# Side-chain replacements in a minibinder against an Actinoplanes Rrf2 regulator

A surface that mixes charged and nonpolar groups poses a double problem for a binder, which has to cover the nonpolar parts while compensating any polar group that it deprives of water. The site considered here, on a BadM/Rrf2 family transcriptional regulator from Actinoplanes, was of this kind, with arginine, lysine and aspartate lying among leucine, proline and aromatic side chains.

Target sequence: MYVSARTDYAVRAMLSVTVEHPRLVKAATLAAAQEIPLSFLQGILLDLRRAGLLHSHRGVDGGYALARPAEEITVGDVVRAAGGALATVRGLPTTHATYHGAAFGLHDVWVAVEEAIEGVVDHKTLAELSTIKESA

Starting binder sequence: QLIVPEDSPLFRLLMRIYGFIVQLYYRLVDGEDDDGGVEDEELLEEVLALLDPNSPGDVAFVTSLYEQMEDFMDRVMQQ

Predicted complex (target, then binder):
Amino acid sequence: MYVSARTDYAVRAMLSVTVEHPRLVKAATLAAAQEIPLSFLQGILLDLRRAGLLHSHRGVDGGYALARPAEEITVGDVVRAAGGALATVRGLPTTHATYHGAAFGLHDVWVAVEEAIEGVVDHKTLAELSTIKESA
Amino acid sequence: QLIVPEDSPLFRLLMRIYGFIVQLYYRLVDGEDDDGGVEDEELLEEVLALLDPNSPGDVAFVTSLYEQMEDFMDRVMQQ
Repeated sequence: MYVSARTDYAVRAMLSVTVEHPRLVKAATLAAAQEIPLSFLQGILLDLRRAGLLHSHRGVDGGYALARPAEEITVGDVVRAAGGALATVRGLPTTHATYHGAAFGLHDVWVAVEEAIEGVVDHKTLAELSTIKESA
Repeated sequence: QLIVPEDSPLFRLLMRIYGFIVQLYYRLVDGEDDDGGVEDEELLEEVLALLDPNSPGDVAFVTSLYEQMEDFMDRVMQQ
């Protein structure tokens, strides 16, 4: 699995919104706190809204909040919403990996790797991650 | 991988261009934006006035531009 800057920032943004819930979080506040370029973060937040993970509220008191309960949103949901793939073979989905001859069984190895990644990220919710604290 | 130092004039220009394209896409497709401003609001309004959100061709063009710029900026942001 390759975690792009976009994917990493998307998960970090969702966690920041989660810990502030139900308080709205402005894009500029998130960008400053996470040290993310504001324009890049705005693109991410709009994609997350289009995916149904965030609501946006207009106005001077506006910002972003979760569109679904944090216990129903997985890390995998955020990765896919940000356009990330959980696993790729030469930059393509694992379903595109086809092999012949002695290598014929290799496709199923890559599918199994993808399923293992899903087994981790699709079973980690934003709610449970947001309860993990830095050691004192 | 493209390496553009975050403190360079080029990086600031790329972020300005990207921010414009993001807002152009979401205003054309969704009719809404976030509550953040864009540096080039007047230009954005002028470009939006030349596009038709009900034109499949206009939507496809802006969508393609957004997707290509998104991929490009993802590579710029990877170090």

All structures and effects on binding were computed, and none was measured experimentally.

The 79-residue binder met the target through its first helix, the following loop and its third helix. In each trial, binder residues were replaced in the best design so far, initially the starting sequence, and the variant was compared with that design.

## Trial 1: glutamine in place of Asp30, glutamate in place of Asp74

Asp30, in the first helix, formed a salt bridge with target Arg49, and Asp74, in the third, lay against target Arg6. The predicted outcome of the replacements was a loss of binding. The variant could not be placed reliably on the target, so neither the lost charge nor the longer acid could be singled out.

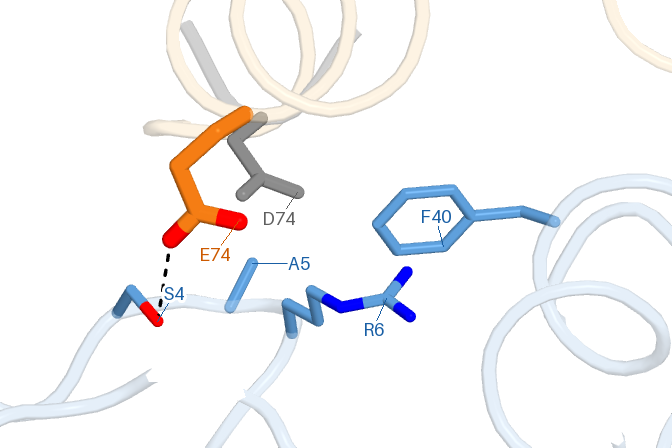
Glutamate (orange) in place of Asp74 (gray), with target Ser4, Ala5, Arg6 and Phe40 in blue. Only one of the repeated predictions is pictured each time, with dashes for its possible hydrogen bonds; a bond that most other predictions lack is treated as absent in the text.

## Trial 2: lysine in place of Glu32, valine in place of Met77

Glu32, in the loop, paired with target Arg58, while Met77, in the third helix, touched target Tyr9, Pro37 and Phe40. The computed effect on binding was detrimental, and no dependable arrangement of the complex emerged. Charge repulsion or the shorter reach of valine may have been responsible.

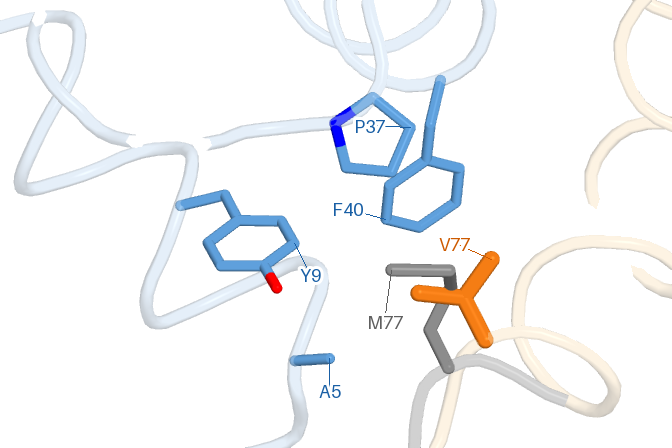
Valine in place of Met77, with target Tyr9, Pro37 and Phe40.

## Trial 3: glutamine in place of Tyr18, serine in place of Asp35

Tyr18, in the first helix, hydrogen-bonded to target Arg6 and rested on target Ser39 and Phe40. Asp35, in the loop, only grazed target Lys26 and Gly63. The replacements produced weaker predicted binding. The new contacts were uncertain, although removing the well-packed ring seemed the likelier cause.

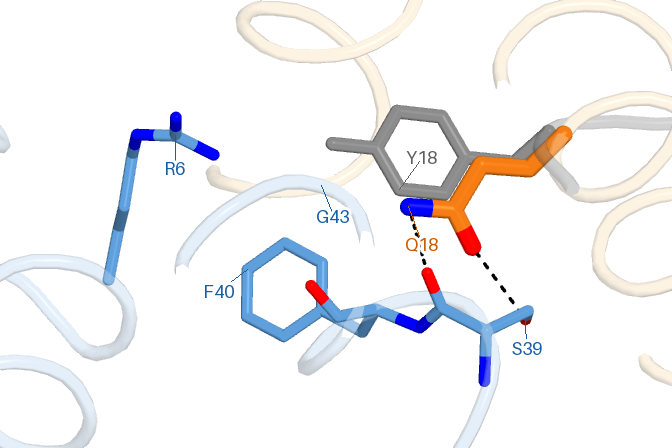
Glutamine in place of Tyr18, with target Arg6, Ser39 and Phe40.

## Trial 4: valine in place of Asp34, asparagine in place of Gln78

Asp34, in the loop, scarcely reached target Leu46, and Gln78, at the end of the third helix, packed against and hydrogen-bonded to target Tyr2. All told, the variant was predicted to bind about as well as before, and it was not retained. Val34 met target Gln42 and Leu46, while Asn78 kept target Tyr2 and added Ser4 and a hydrogen bond to the Ala5 backbone. These additional contacts brought no evident advantage.

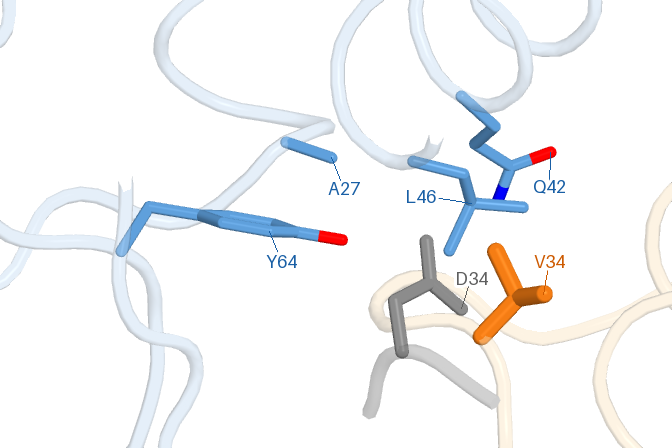
Valine in place of Asp34, with target Gln42 and Leu46.

## Trial 5: alanine in place of Glu32

This replacement removed the carboxylate that paired with target Arg58. The computed change in binding was negligible. Ala32 made only glancing contact with target Arg49 and Arg58, suggesting that the salt bridge was dispensable or was offset by new packing along the binder's first helix.

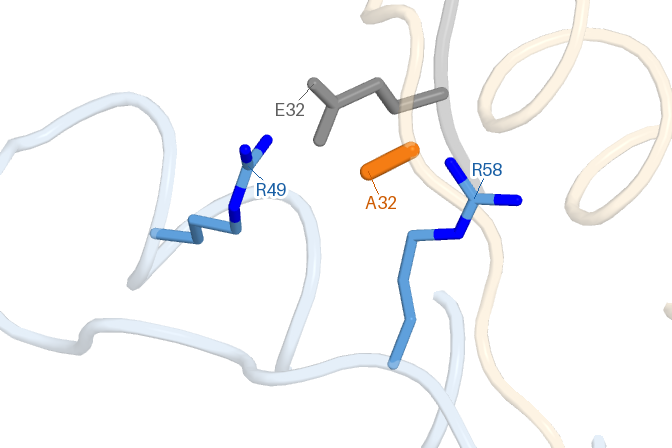
Alanine in place of Glu32, with target Arg49 and Arg58.

## Trial 6: tyrosines in place of Gln23 and Asp30

In the first helix, Gln23 brushed target Leu46 and Asp30 paired with target Arg49. Compared with the best design so far, the variant was the weaker binder in the prediction. Its position on the target was unresolved, but it shared the loss of the Asp30 charge with the first trial, hinting that this acid mattered.

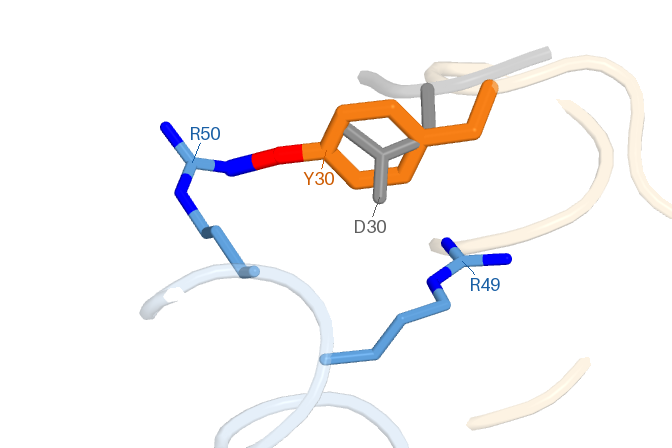
Tyrosine in place of Asp30, with target Arg49 and Arg50.

## Trial 7: tryptophan in place of Phe11, serine in place of Asp74

Phe11, in the first helix, lay on target Pro37, and Asp74 on target Arg6. The outcome was a predicted loss of binding. Without a trustworthy model of the complex, crowding by the larger ring could not be distinguished from the loss of an acid beside arginine.

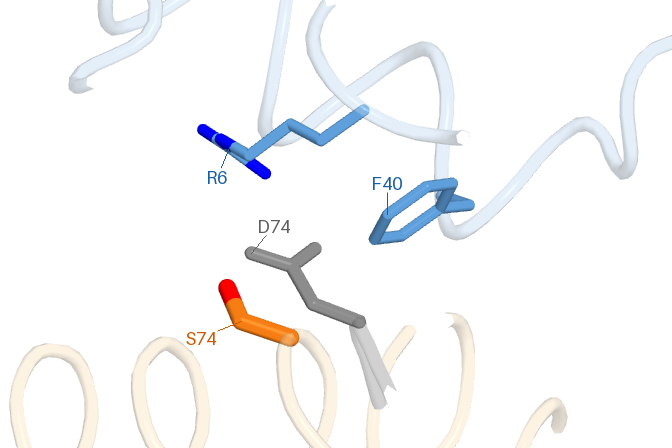
Serine in place of Asp74, with target Arg6 and Phe40.

## Trial 8: serine in place of Met15, isoleucine in place of Tyr26

In the first helix, Met15 touched target Pro37 and bonded through its backbone to target Ser39, while Tyr26 covered target Leu46 and hydrogen-bonded to target Asp47. The modelled effect on binding was unfavorable. No clear binding geometry was found, and either smaller side chain could have given up useful packing.

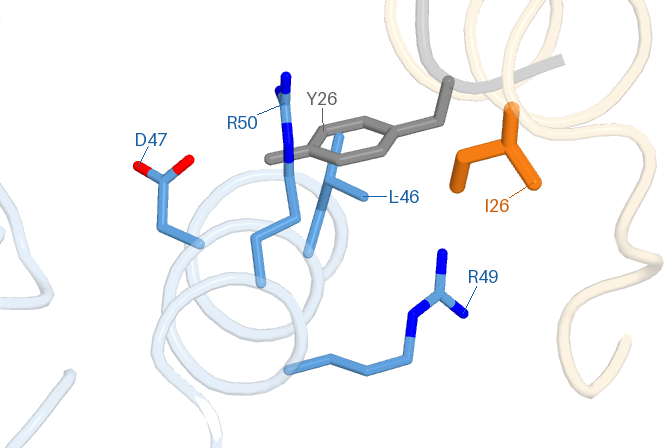
Isoleucine in place of Tyr26, with target Leu46 and Asp47.

## Trial 9: asparagine in place of Met73

Met73, in the third helix, rested against target Phe40. What the replacement produced was weaker computed binding. The new contacts could not be established, but a short polar amide was probably a poorer neighbor for the aromatic ring than methionine.

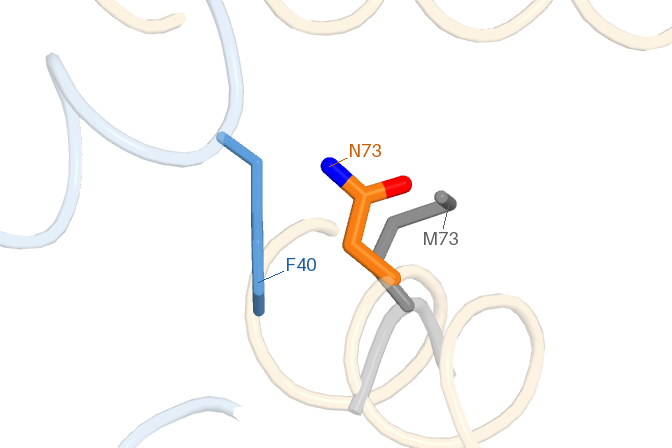
Asparagine in place of Met73, with target Phe40.

## Trial 10: aspartate in place of Glu32, glycine in place of Leu50

Glu32 paired with target Arg58, whereas Leu50, in the binder's second helix, had no persistent target contact. Overall, the variant was expected to bind much as before, and the starting design remained the best so far. Asp32 preserved the salt bridge and Gly50 likewise made no steady contact, consistent with the small effect.

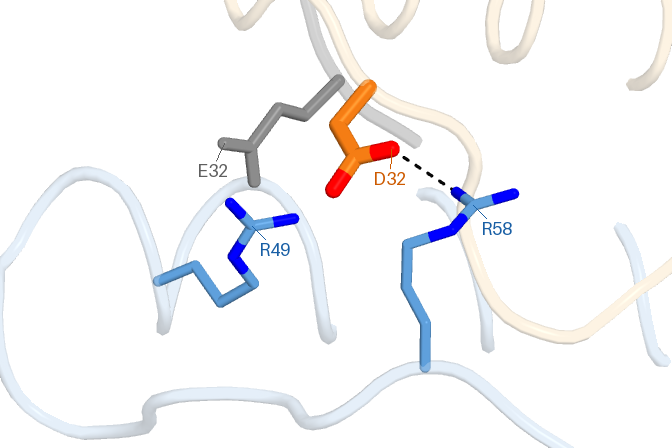
Aspartate in place of Glu32, with target Arg49 and Arg58.

## Trial 11: tyrosine in place of Glu32, aspartate in place of Gln78

Glu32 engaged target Arg58, and Gln78 engaged target Tyr2. The predicted change in binding was a large increase, and both replacements were carried forward.

Tyr32 lay against target Leu46 and Arg49. Asp78 retained the hydrogen bond to target Tyr2, touched target Ser4 and bonded to the backbone of target Ala5. Asparagine had made the same contacts in trial 4 without evident benefit, so any contribution from Asp78 probably involved its charge, which would suit the exposed backbone amides at the start of a target helix. The gain could not be apportioned between the two replacements.

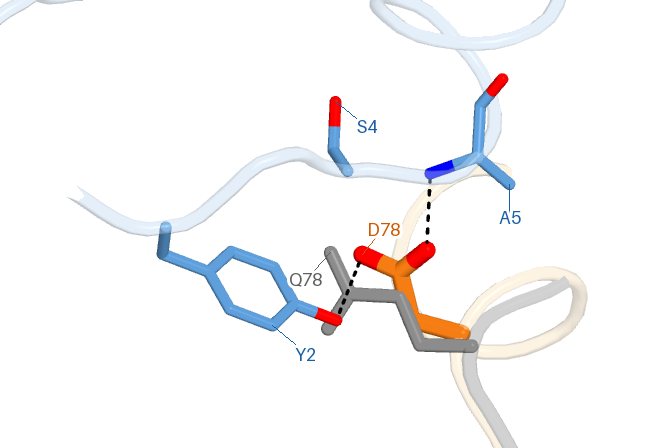
Aspartate in place of Gln78, with target Tyr2, Ser4 and Ala5.

## Trial 12: serine in place of Gly19, glycine in place of Tyr32

Gly19, in the first helix, lightly touched target Ser39, and Tyr32 covered target Leu46 and Arg49. Beside the best design so far, the variant was predicted to be much the weaker binder. Ser19 added no contact, and Gly32 merely grazed target Arg58. Lost aromatic packing and a more flexible loop were plausible causes, though serine may also have contributed.

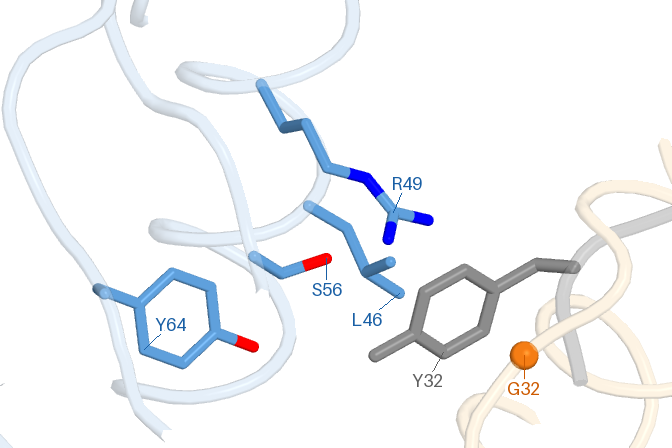
Glycine in place of Tyr32, with target Leu46, Arg49, Ser56 and Tyr64.

## Trial 13: asparagine in place of Gly19, glutamine in place of Tyr26

Gly19 lay near target Ser39, while Tyr26 packed against target Leu46 and Arg50 and hydrogen-bonded to target Asp47. The computed outcome was a loss of binding. Asn19 made only marginal contacts, and Gln26 kept target Leu46 alone. Losing the bonds to target Asp47 without compensation may have been costly, as may adding a side chain at position 19.

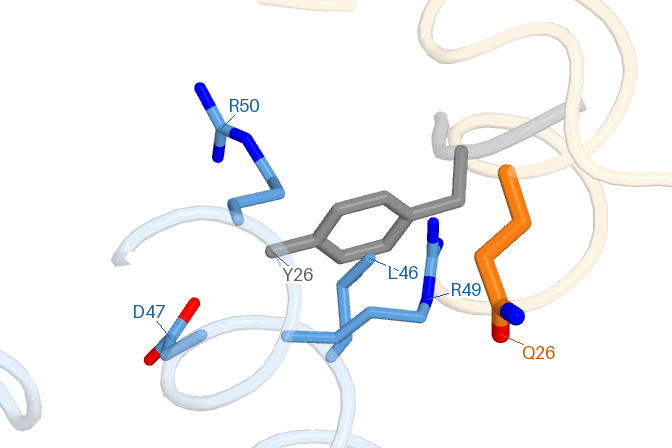
Glutamine in place of Tyr26, with target Leu46, Asp47 and Arg50.

## Trial 14: methionine in place of Asp74

In the best design so far, Asp74 both touched target Arg6 and formed a salt bridge with it. The predicted effect of the replacement was detrimental. Met74 kept the packing without the charge pair, and binder Tyr18 lost its hydrogen bond to the same arginine. A short acid appeared to suit this position, since the variants carrying serine or glutamate had also fared worse.

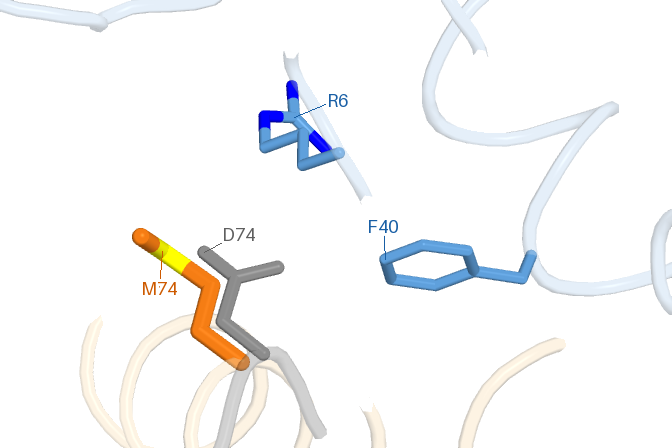
Methionine in place of Asp74, with target Arg6 and Phe40.

## Trial 15: serine in place of Tyr26, arginine in place of Glu70

Tyr26 hydrogen-bonded to target Asp47. Glu70, in the third helix, paired with target Arg6 but also lay close to the like charge of that aspartate. Together the replacements produced tighter predicted binding, and both were kept.

Arg70 formed a salt bridge with target Asp47, although it now lay near the positive charge of target Arg6, and Ser26 hardly reached target Leu46. Turning repulsion at the aspartate into attraction may explain why losing Tyr26 was tolerated here, unlike in trials 8 and 13, but neither replacement was tested alone.

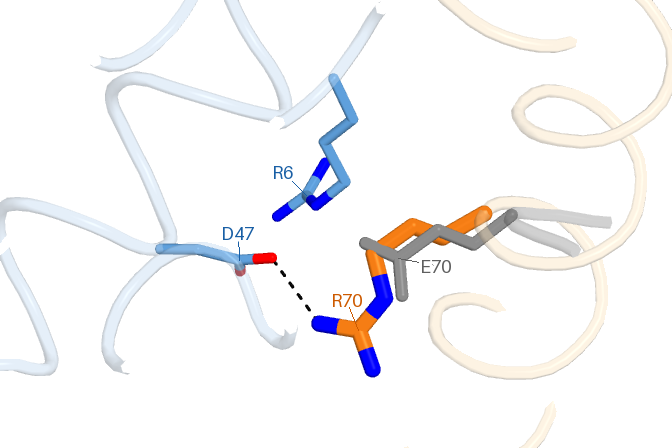
Arginine in place of Glu70, with target Arg6 and Asp47.

## Trial 16: valine in place of Asp34

Asp34 now rested against target Arg58. All told, the variant was predicted to bind more strongly, and valine was retained. Val34 packed against target Gln42, and the backbones of binder Asp35 and Gly37 gained hydrogen bonds to that glutamine, suggesting a better-seated loop. The same replacement had accompanied no gain in trial 4, so its value apparently depended on the surrounding sequence.

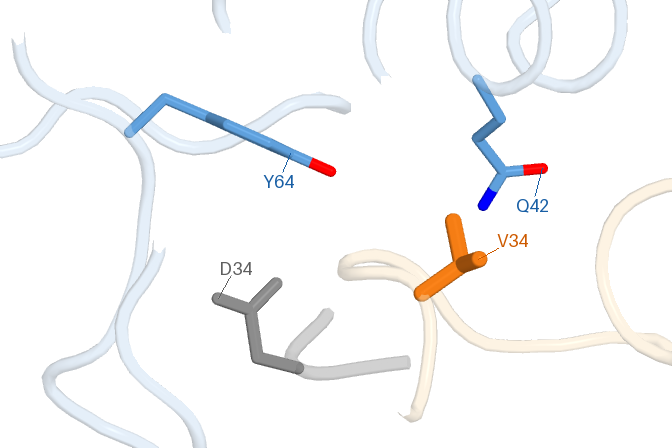
Valine in place of Asp34, with target Gln42 and Tyr64 and the earlier binder superimposed on the new pose.

## Trial 17: glutamate in place of Asp35, phenylalanine in place of Tyr66

Asp35 formed a salt bridge with target Lys26 and contacted target Ala27, Gln42 and Tyr64. Tyr66, in the third helix, touched target Leu46 and hydrogen-bonded to target Asp47 and the Gly43 backbone. The computed change in binding was a decrease. Glu35 lost the salt bridge, and Phe66, lacking a hydroxyl, kept only its packing against the leucine. Either loss could have accounted for the result.

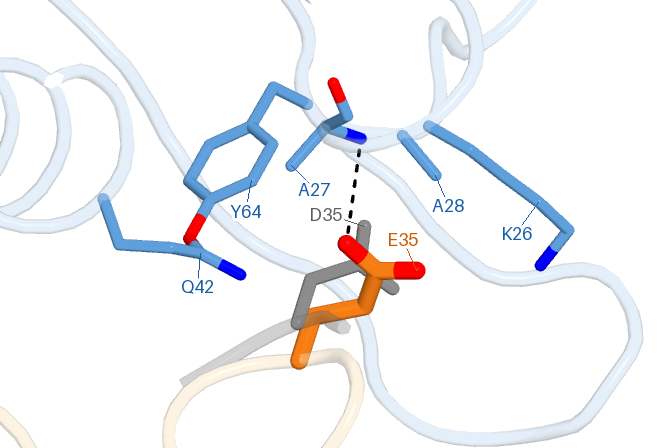
Glutamate in place of Asp35, with target Lys26, Ala27, Gln42 and Tyr64.

## Trial 18: methionine in place of Asp78

Asp78 touched target Ser4 and hydrogen-bonded to target Tyr2 and the Ala5 backbone. Built from the best design so far, the variant was predicted to be by far the weaker binder. Met78 retained only packing against the tyrosine, and some contacts of the binder's loop also disappeared. This single replacement supported an anchoring role for the carboxylate.

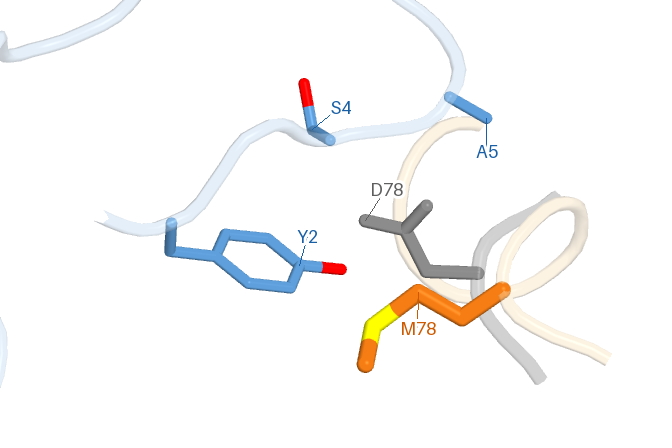
Methionine in place of Asp78, with target Tyr2, Ser4 and Ala5.

## The resulting design and the preferences of the site

The best design overall came from trial 16 and was predicted to bind far better than the start, from which it differed by Ser26, Tyr32, Val34, Arg70 and Asp78.

Final binder sequence: QLIVPEDSPLFRLLMRIYGFIVQLYSRLVDGYDVDGGVEDEELLEEVLALLDPNSPGDVAFVTSLYEQMRDFMDRVMDQ

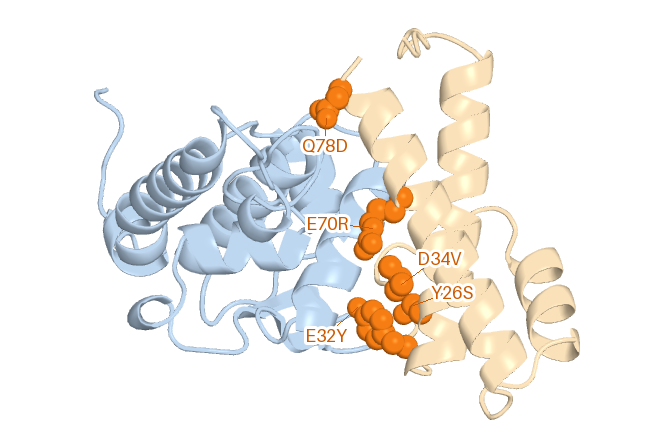
The final complex, with the target in pale blue, the binder in pale orange and the side chains that differ from the start as orange spheres.

In the binder's third helix, the predictions most clearly favored aspartate at position 78, against target Tyr2 and the Ala5 backbone, and at 74, beside target Arg6. Paired replacements also supported giving target Asp47 polar partners, namely tyrosine at 66 and arginine at 70, the latter together with serine at 26.

In the loop, they favored an aromatic ring at 32, valine at 34 against target Gln42 once the other replacements were present, and aspartate at 35 near target Lys26. Less directly, they supported an acid at 30 facing target Arg49 and Arg50, and the existing aromatic and methionine side chains at 11, 15, 18 and 77 over target Pro37 and Phe40.

The predictions disfavored methionine at 74 or 78 and asparagine at 73. On the weaker evidence of paired replacements, they also argued against glycine at 32, polar side chains in place of Gly19, and removing a partner of target Asp47 without supplying another.